User: The target is a response regulator from Chitinophagaceae, possibly just one domain of it.

Target sequence: MNPTKIYYVEDDRDDAELLTDAFAGVGYGITVFPNPVELFHALHADEFLPTLIILDINLPVMDGIEALHLLKVEPKFKRIPVALLSTTPASATGKVDERQLVFLKPTEYHEYEKIVTRLLSLSESEQPM

Starting nanobody, numbered sequentially like the target: QVQLQESGGGLVQTGGSLRLSCKASGRLSDIDYVAWSRQAPGKQREFVASIDRDGSSTYYSGSVKGRFTVSRDNAKETVYLQMNDLKPEDSAVYYCAAVKPSRGGNLYSSTEYWGRGTQVTVSS

In silico complex, binder last:
């Protein structure tokens, strides 16, 4: 089993802190990038790839769905599990594979704990459900 | 803090070529990447292509890959979009955007700067 290594792309400081704090609350660190290009730099430099990439959909210039598509066409990265976060998950319908996990960004911290549990399951296994 | 100006748009026949320029008033070395986006009337803005800070990595949407090439000239603080084999569906206003991490380096946010856009019209 590869050690848990989680990358998160989020341009909003408050949202980044909420998810980071939620992971820290269950004993995990995550690495946050402010945009997809910084994520791609880290992926190309990595000796060991992350076990999960989390993308906020609402990113400026290159959004999370556009970033997901770029990851999926690259042979080195296409097997990395990706989770999308959105305030409106239904907006991803028809733009991604039906099996792509899209999570609602919660408004309360307690709901973040549930999302973190599901995200860790994705990071640790190949078919969490 | 960064001002961007696109140029090079115009009318071209299907199968033709255009080269767009995005000139920055600030230093492009201070930004994470520059991207081209486009928006046709009645459609959502879509990502077209991007080039990173040092020019080492380029990314293309599936709709333009193989036809468009993004490049940069650091001496001129300019990013280019070479568009070949143009099609009517490429008609749009093309925008240049620069994405800069927020000041301080430890923050989880970024600031984007947009140009005013340049019209590309591809006739059938």
């Amino acid at each position: 089993m590869n050690p848990t290594k989680i990358y998160y792309v989020e341009d909003d400081r408050d949202d980044a802190e909420l998810l980071t704090d939620a992971f820290a609350g269950v004993g995990y660190g995550i690495t946050v990038f402010p945009n997809p290009v910084e994520l791609f730099h880290a992926l190309h430099a990595d000796e060991f790839l992350p076990t999960l990439i989390i993308l906020d959909i609402n990113l400026p210039v290159m959004d999370g769905i556009e970033a997901l598509h770029l990851l999926k066409v690259e042979p080195k990265f296409k097997r990395i599990p990706v989770a999308l976060l959105s305030t409106t998950p239904a907006s991803a319908t028809g733009k991604v594979d039906e099996r792509q996990l899209v999570f609602l960004k919660p408004t309360e911290y307690h709901e973040y704990e549930k999302i973190v549990t599901r995200l860790l399951s994705l990071s640790e296994s190949e078919q969490p459900m | 803090q960064v001002q961007l100006q696109e140029s090079g748009g115009g009318l071209v026949q299907t199968g033709g070529s255009l080269r767009l320029s995005c000139k920055a008033s600030g230093r492009l070395s201070d930004i994470d990447y520059v991207a081209w986006s486009r928006q046709a009337p009645g459609k959502q803005r879509e990502f077209v292509a991007s080039i990173d800070r040092d020019g080492s990595s380029t990314y293309y949407s599936g709709s333009v890959k193989g036809r468009f090439t993004v490049s940069r000239d650091n001496a001129k603080e300019t990013v280019y979009l070479q568009m070949n084999d143009l099609k009517p569906e490429d008609s749009a206003v093309y925008y240049c955007a620069a994405v800069k991490p927020s000041r301080g380096g430890n923050l989880y946010s970024s600031t984007e700067y947009w140009g005013r856009g340049t019209q590309v019209t591809v006739s059938s």

Model: Every structure and binding outcome here is a computed prediction, not a measurement.

User: Does changing the nanobody's Tyr59 to Met and Leu107 to Arg improve binding?

Model: No, predicted binding is worse. In CDR2, Tyr59 rests against target Phe40 and Leu70. Met keeps Phe40 and adds Val37 and Met62, but loses Leu70. Position 107, in CDR3, only grazes the target either way, so losing the ring is the likelier cause.

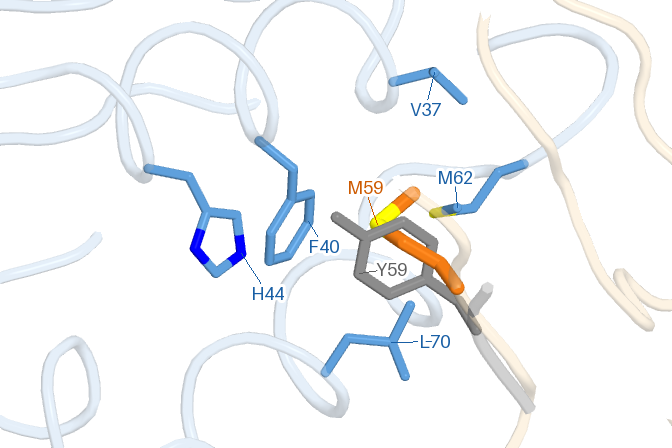
Tyr59 to Met near target Val37, Phe40, Met62 and Leu70, with the old side chain gray, the new one orange and target residues blue. Only one of the repeated predictions is pictured each time, with dashes for its possible hydrogen bonds; a bond that most other predictions lack is treated as absent in the text.

User: Is binding increased, decreased or unchanged by Tyr33 to Leu with Tyr108 to Asn?

Model: Greatly decreased, in the prediction. Tyr33 in CDR1 touches target Asn35, Val37 and Val61, while Leu keeps only the valines. Tyr108 in CDR3 lies against target Arg13, Ala16, Glu17 and Val32, while Asn makes no lasting contact. Either loss could be responsible.

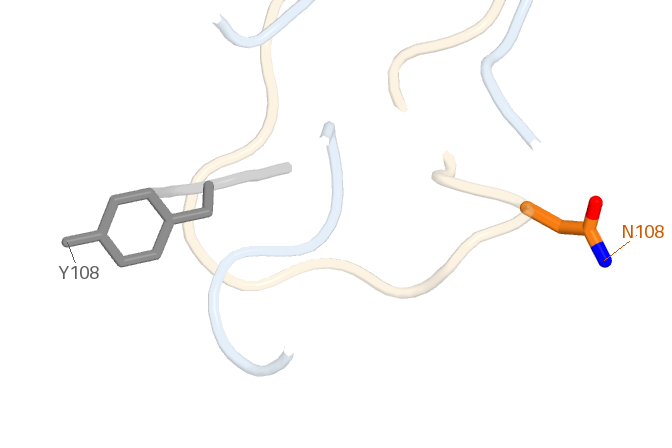
Tyr108 to Asn, with the old binder overlaid on the new pose and no target residue near enough to draw.

User: Will the target be bound less tightly after Ser110 to Arg and Glu112 to Tyr?

Model: Yes, less tightly, as modelled. In CDR3, Arg110 gains a salt bridge to target Glu38, and Tyr112 extends its contact from target Pro60 to Val61. However, the binder's Ala97 and Val99 leave Val61, and its Asp32 loses a hydrogen bond to target Asn35. The bulkier pair may displace useful contacts.

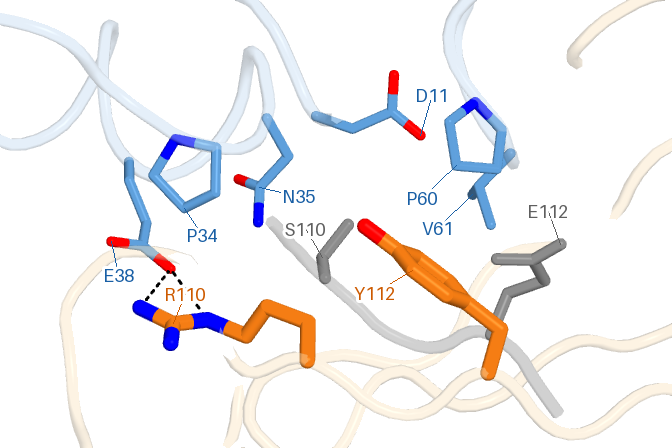
Ser110 to Arg and Glu112 to Tyr near target Pro34, Glu38, Pro60 and Val61.

User: What is the effect of Tyr33 to Leu with Tyr59 to Phe?

Model: Strongly negative, by prediction. No reliable pose emerges, so there are no new contacts to compare. Phe59 drops only a hydroxyl, whereas Leu33 drops a ring and now appears in two much poorer candidates, which makes it the stronger suspect.

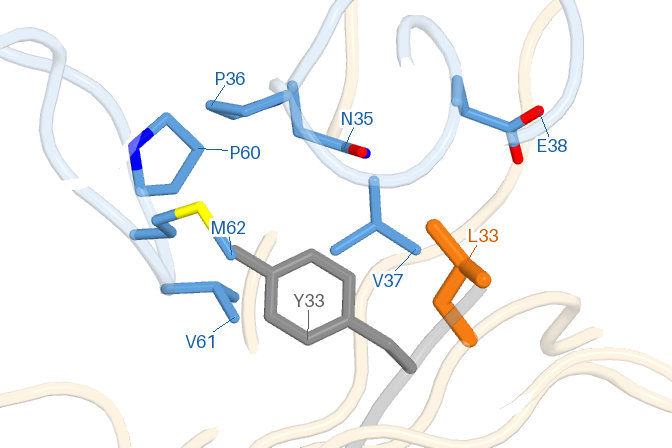
Tyr33 to Leu near target Asn35, Val37 and Val61.

User: Does Asp32 to Glu hold the target more firmly than the reference, the best design so far?

Model: Yes, the predicted hold is firmer, and this becomes the reference. This CDR1 residue trades its hydrogen bond to target Asn35 for one to His41, probably thanks to the extra methylene's reach. It still sits against the like-charged target Glu38.

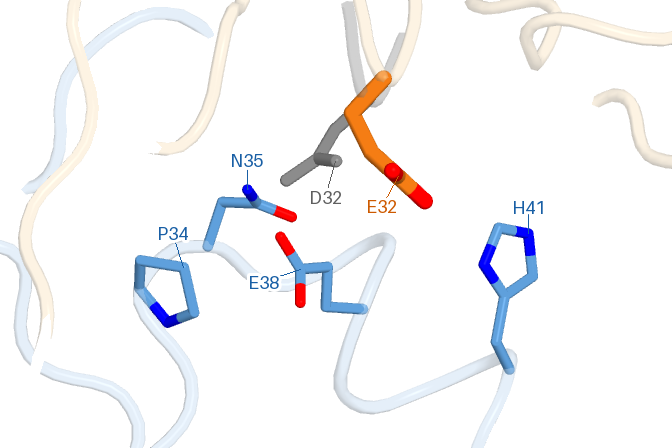
Asp32 to Glu near target Asn35, Glu38 and His41.

User: Is Tyr33 to Ala with Val99 to Glu an upgrade?

Model: No, a large predicted downgrade. Ala33 retains only target Val37, losing Asn35 and Val61. In CDR3, Glu99 keeps valine's contact with target Val61 and adds a hydrogen bond to Asn35. That apparently cannot replace the ring, and a charge beside nonpolar Val61 may carry its own cost.

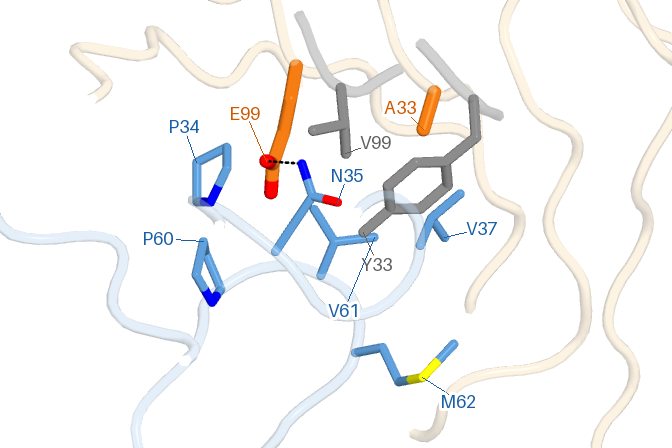
Tyr33 to Ala and Val99 to Glu near target Asn35, Val37 and Val61.

User: Does Ser50 to Ala with Leu107 to Glu improve binding?

Model: Yes, predicted binding improves, and both substitutions join the reference. Ala50 in CDR2 only brushes target Met62, and Glu107 gives up leucine's contacts with target Ala16 and Glu17. Neither obviously explains the gain. The binder's Tyr59 does add target Val37 and Met62, so the benefit may be indirect.

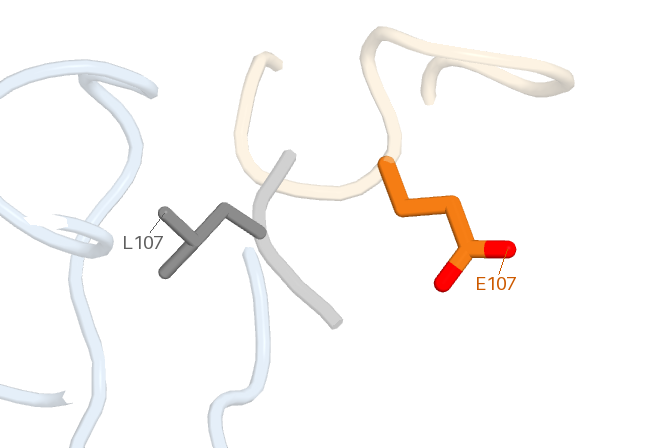
Leu107 to Glu, with the old binder overlaid on the new pose and no target residue near enough to draw.

User: How would you classify binding after Tyr59 to Trp and Pro101 to Ser?

Model: Increased, according to the prediction, so both carry forward. Trp59 keeps target Val37, Phe40 and Leu70, though it releases Met62. Its broad ring plausibly suits this nonpolar patch. Position 101 in CDR3 hardly meets the target, but replacing proline could relax the loop, so either substitution may contribute.

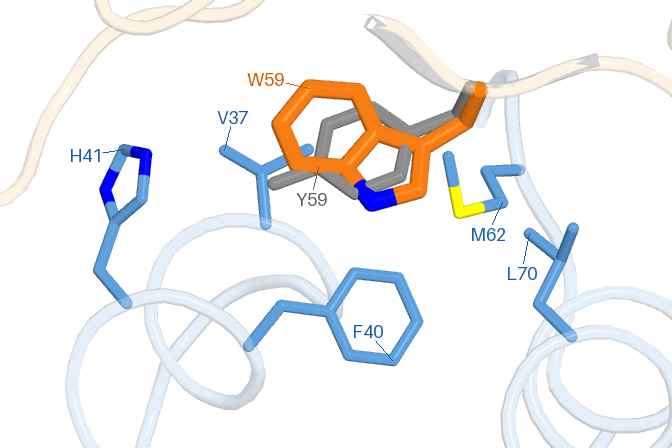
Tyr59 to Trp near target Val37, Phe40, Met62 and Leu70.

User: Will the target be bound less tightly after Asp52 to Met and Tyr108 to Asn?

Model: Yes, the modelled binding is weaker. Asp52 in CDR2 hydrogen bonds to target His41, which Met merely skims. The binder's Glu32 also loses its bond to His41, and Trp59 loses target Leu70. Position 108 touches target Val32 both before and after, which points toward position 52.

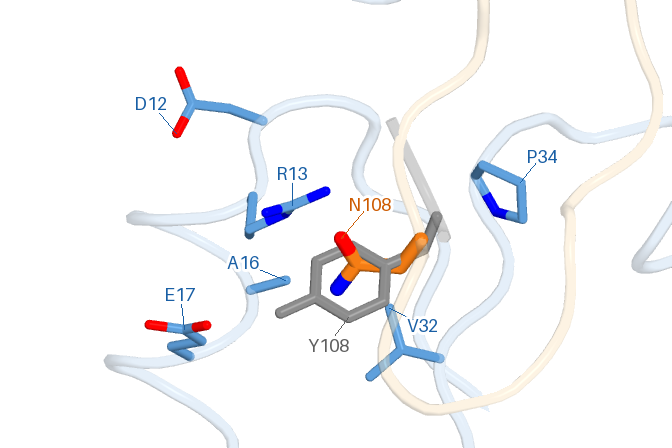
Tyr108 to Asn near target Arg13, Ala16, Glu17 and Val32.

User: What is the effect of Ala97 to Arg with Tyr108 to Asp?

Model: The predicted effect is strongly negative, with no dependable pose. Ala97, at the base of CDR3, sits against target Val61, where a long charged chain probably fits badly. Asp108 also brings a charge to a position that touches target Val32, so the blame cannot be assigned.

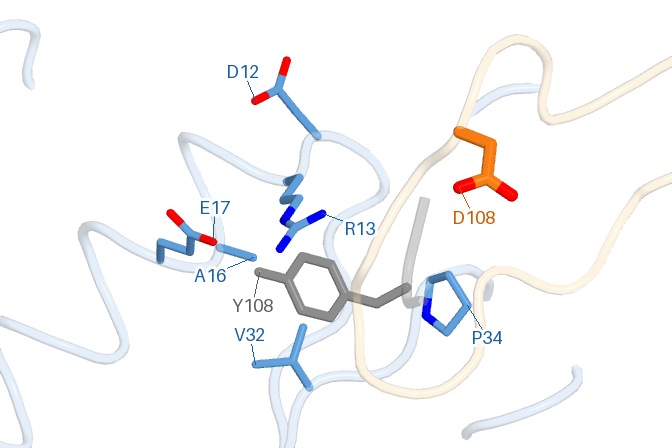
Tyr108 to Asp, overlaid on the earlier design's pose, near target Arg13, Glu17 and Val32.

User: Do Trp59 to Asp and Ser102 to Arg give a firmer hold than the reference?

Model: No, the computed hold is far weaker, and the pose is uncertain. Asp59 offers a small charged group to the nonpolar target Val37, Phe40 and Leu70. Arg102 replaces a CDR3 serine that touches target Pro34 and hydrogen bonds to Glu38 through both backbone and side chain. Either could disrupt the fit.

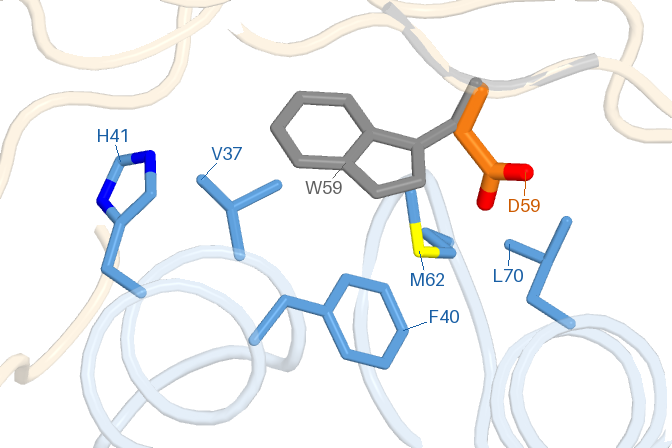
Trp59 to Asp, overlaid on the earlier design's pose, near target Val37, Phe40 and Leu70.

User: Is Glu32 to Met with Tyr108 to Asn an upgrade?

Model: No, it is more of a predicted sidegrade, and the reference stays. Met32 loses the hydrogen bond to target His41 and the contact with Val37, but also removes the like charge beside Glu38, perhaps an even trade. Asn108 still touches target Val32, suggesting that tyrosine is dispensable there in this reference.

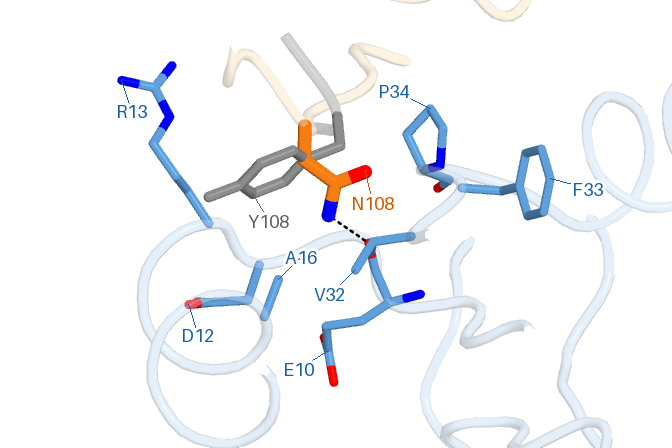
Tyr108 to Asn near target Arg13, Val32 and Pro34.

User: Does Asp52 to His improve binding?

Model: No, it makes predicted binding worse. His52 still touches target His41 but forms no hydrogen bond. As with Met52, the binder's Glu32 loses His41 and Trp59 loses target Leu70. This substitution stands alone, so it supports the idea that a compact carboxylate here steadies the neighboring contacts.

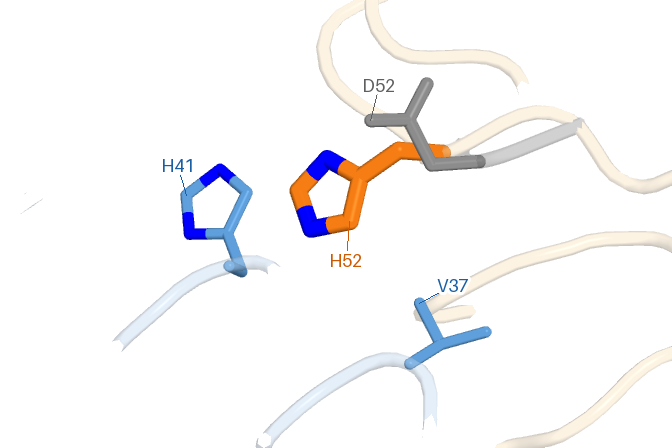
Asp52 to His near target Val37 and His41.

User: Is binding increased, decreased or unchanged by Tyr33 to Val with Tyr108 to Asn?

Model: Sharply decreased, as modelled. Val33 keeps target Val37 but loses Asn35, and Asn108 drifts off target Val32. Since Asn108 is tolerated alongside Met32, the shortened side chain at position 33 is the likelier cause.

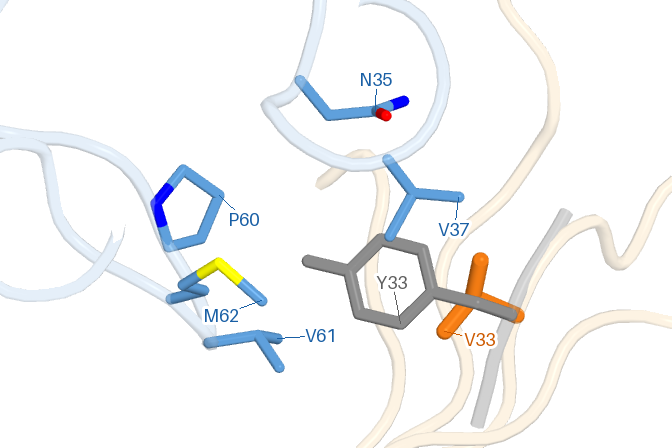
Tyr33 to Val near target Asn35, Val37 and Val61.

User: Will the target be bound less tightly after Tyr33 to Ile and Lys100 to Tyr?

Model: Yes, much less tightly in the prediction. Ile33 likewise keeps target Val37 and loses Asn35, while the binder's Glu32 and Asp52 both lose their hydrogen bonds to target His41. In CDR3, Lys100 only grazes target Asn35, and Tyr finds no stable partner. Aliphatic side chains seem unable to stand in for Tyr33.

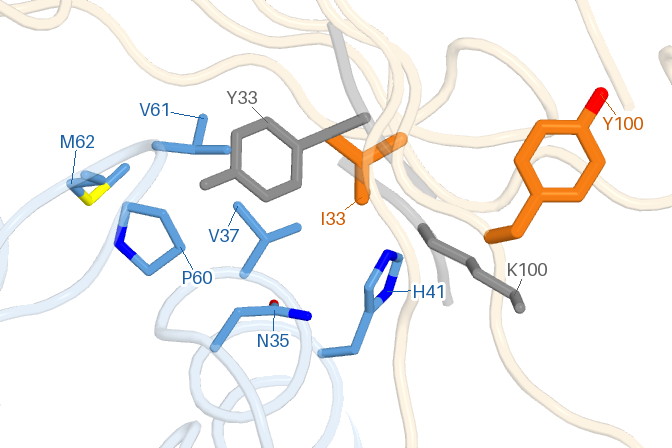
Tyr33 to Ile and Lys100 to Tyr near target Asn35, Val37, His41 and Val61.

User: Which design comes out best?

Model: The one combining Asp32 to Glu, Ser50 to Ala, Tyr59 to Trp, Pro101 to Ser and Leu107 to Glu. It is predicted to bind far better than the start, with a confidently modelled interface.

Final sequence: QVQLQESGGGLVQTGGSLRLSCKASGRLSDIEYVAWSRQAPGKQREFVAAIDRDGSSTWYSGSVKGRFTVSRDNAKETVYLQMNDLKPEDSAVYYCAAVKSSRGGNEYSSTEYWGRGTQVTVSS

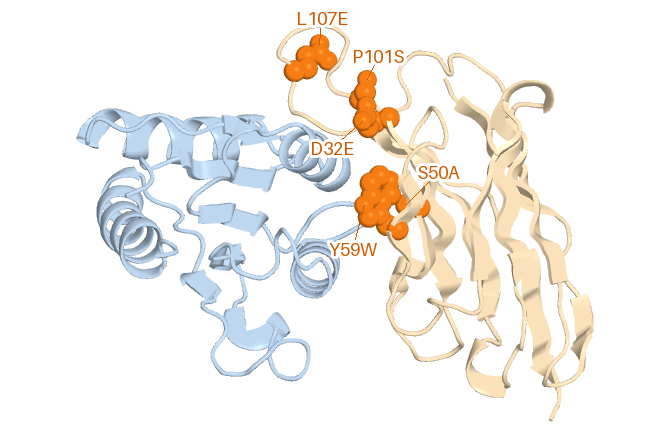
The final complex, with the target pale blue, the binder pale orange and side chains that differ from the start as orange spheres.

User: What does this target want from a binder?

Model: The predictions favor tyrosine at binder position 33, against target Asn35 and Val37, and a large aromatic at 59, across target Val37, Phe40 and Leu70. Both preferences are inferred from paired substitutions. Single substitutions give firmer evidence around target His41: Asp beats His at binder position 52, and Glu beats Asp at 32, although Met may serve there too.

The best model also covers target Val61 with the binder's Ala97, Val99, Glu112 and Trp114. Its Phe47 rests on target Met62 and Glu66, its Ser102 bonds to target Glu38, and its Gln44 bonds to target Lys95. Binder position 108 appears more forgiving.

The predictions argue against replacing Tyr33 with an aliphatic residue or giving up Asp52's hydrogen bond. More tentatively, they disfavor new charges at binder positions 59, 97 and 99, and added bulk at 102, 110 and 112.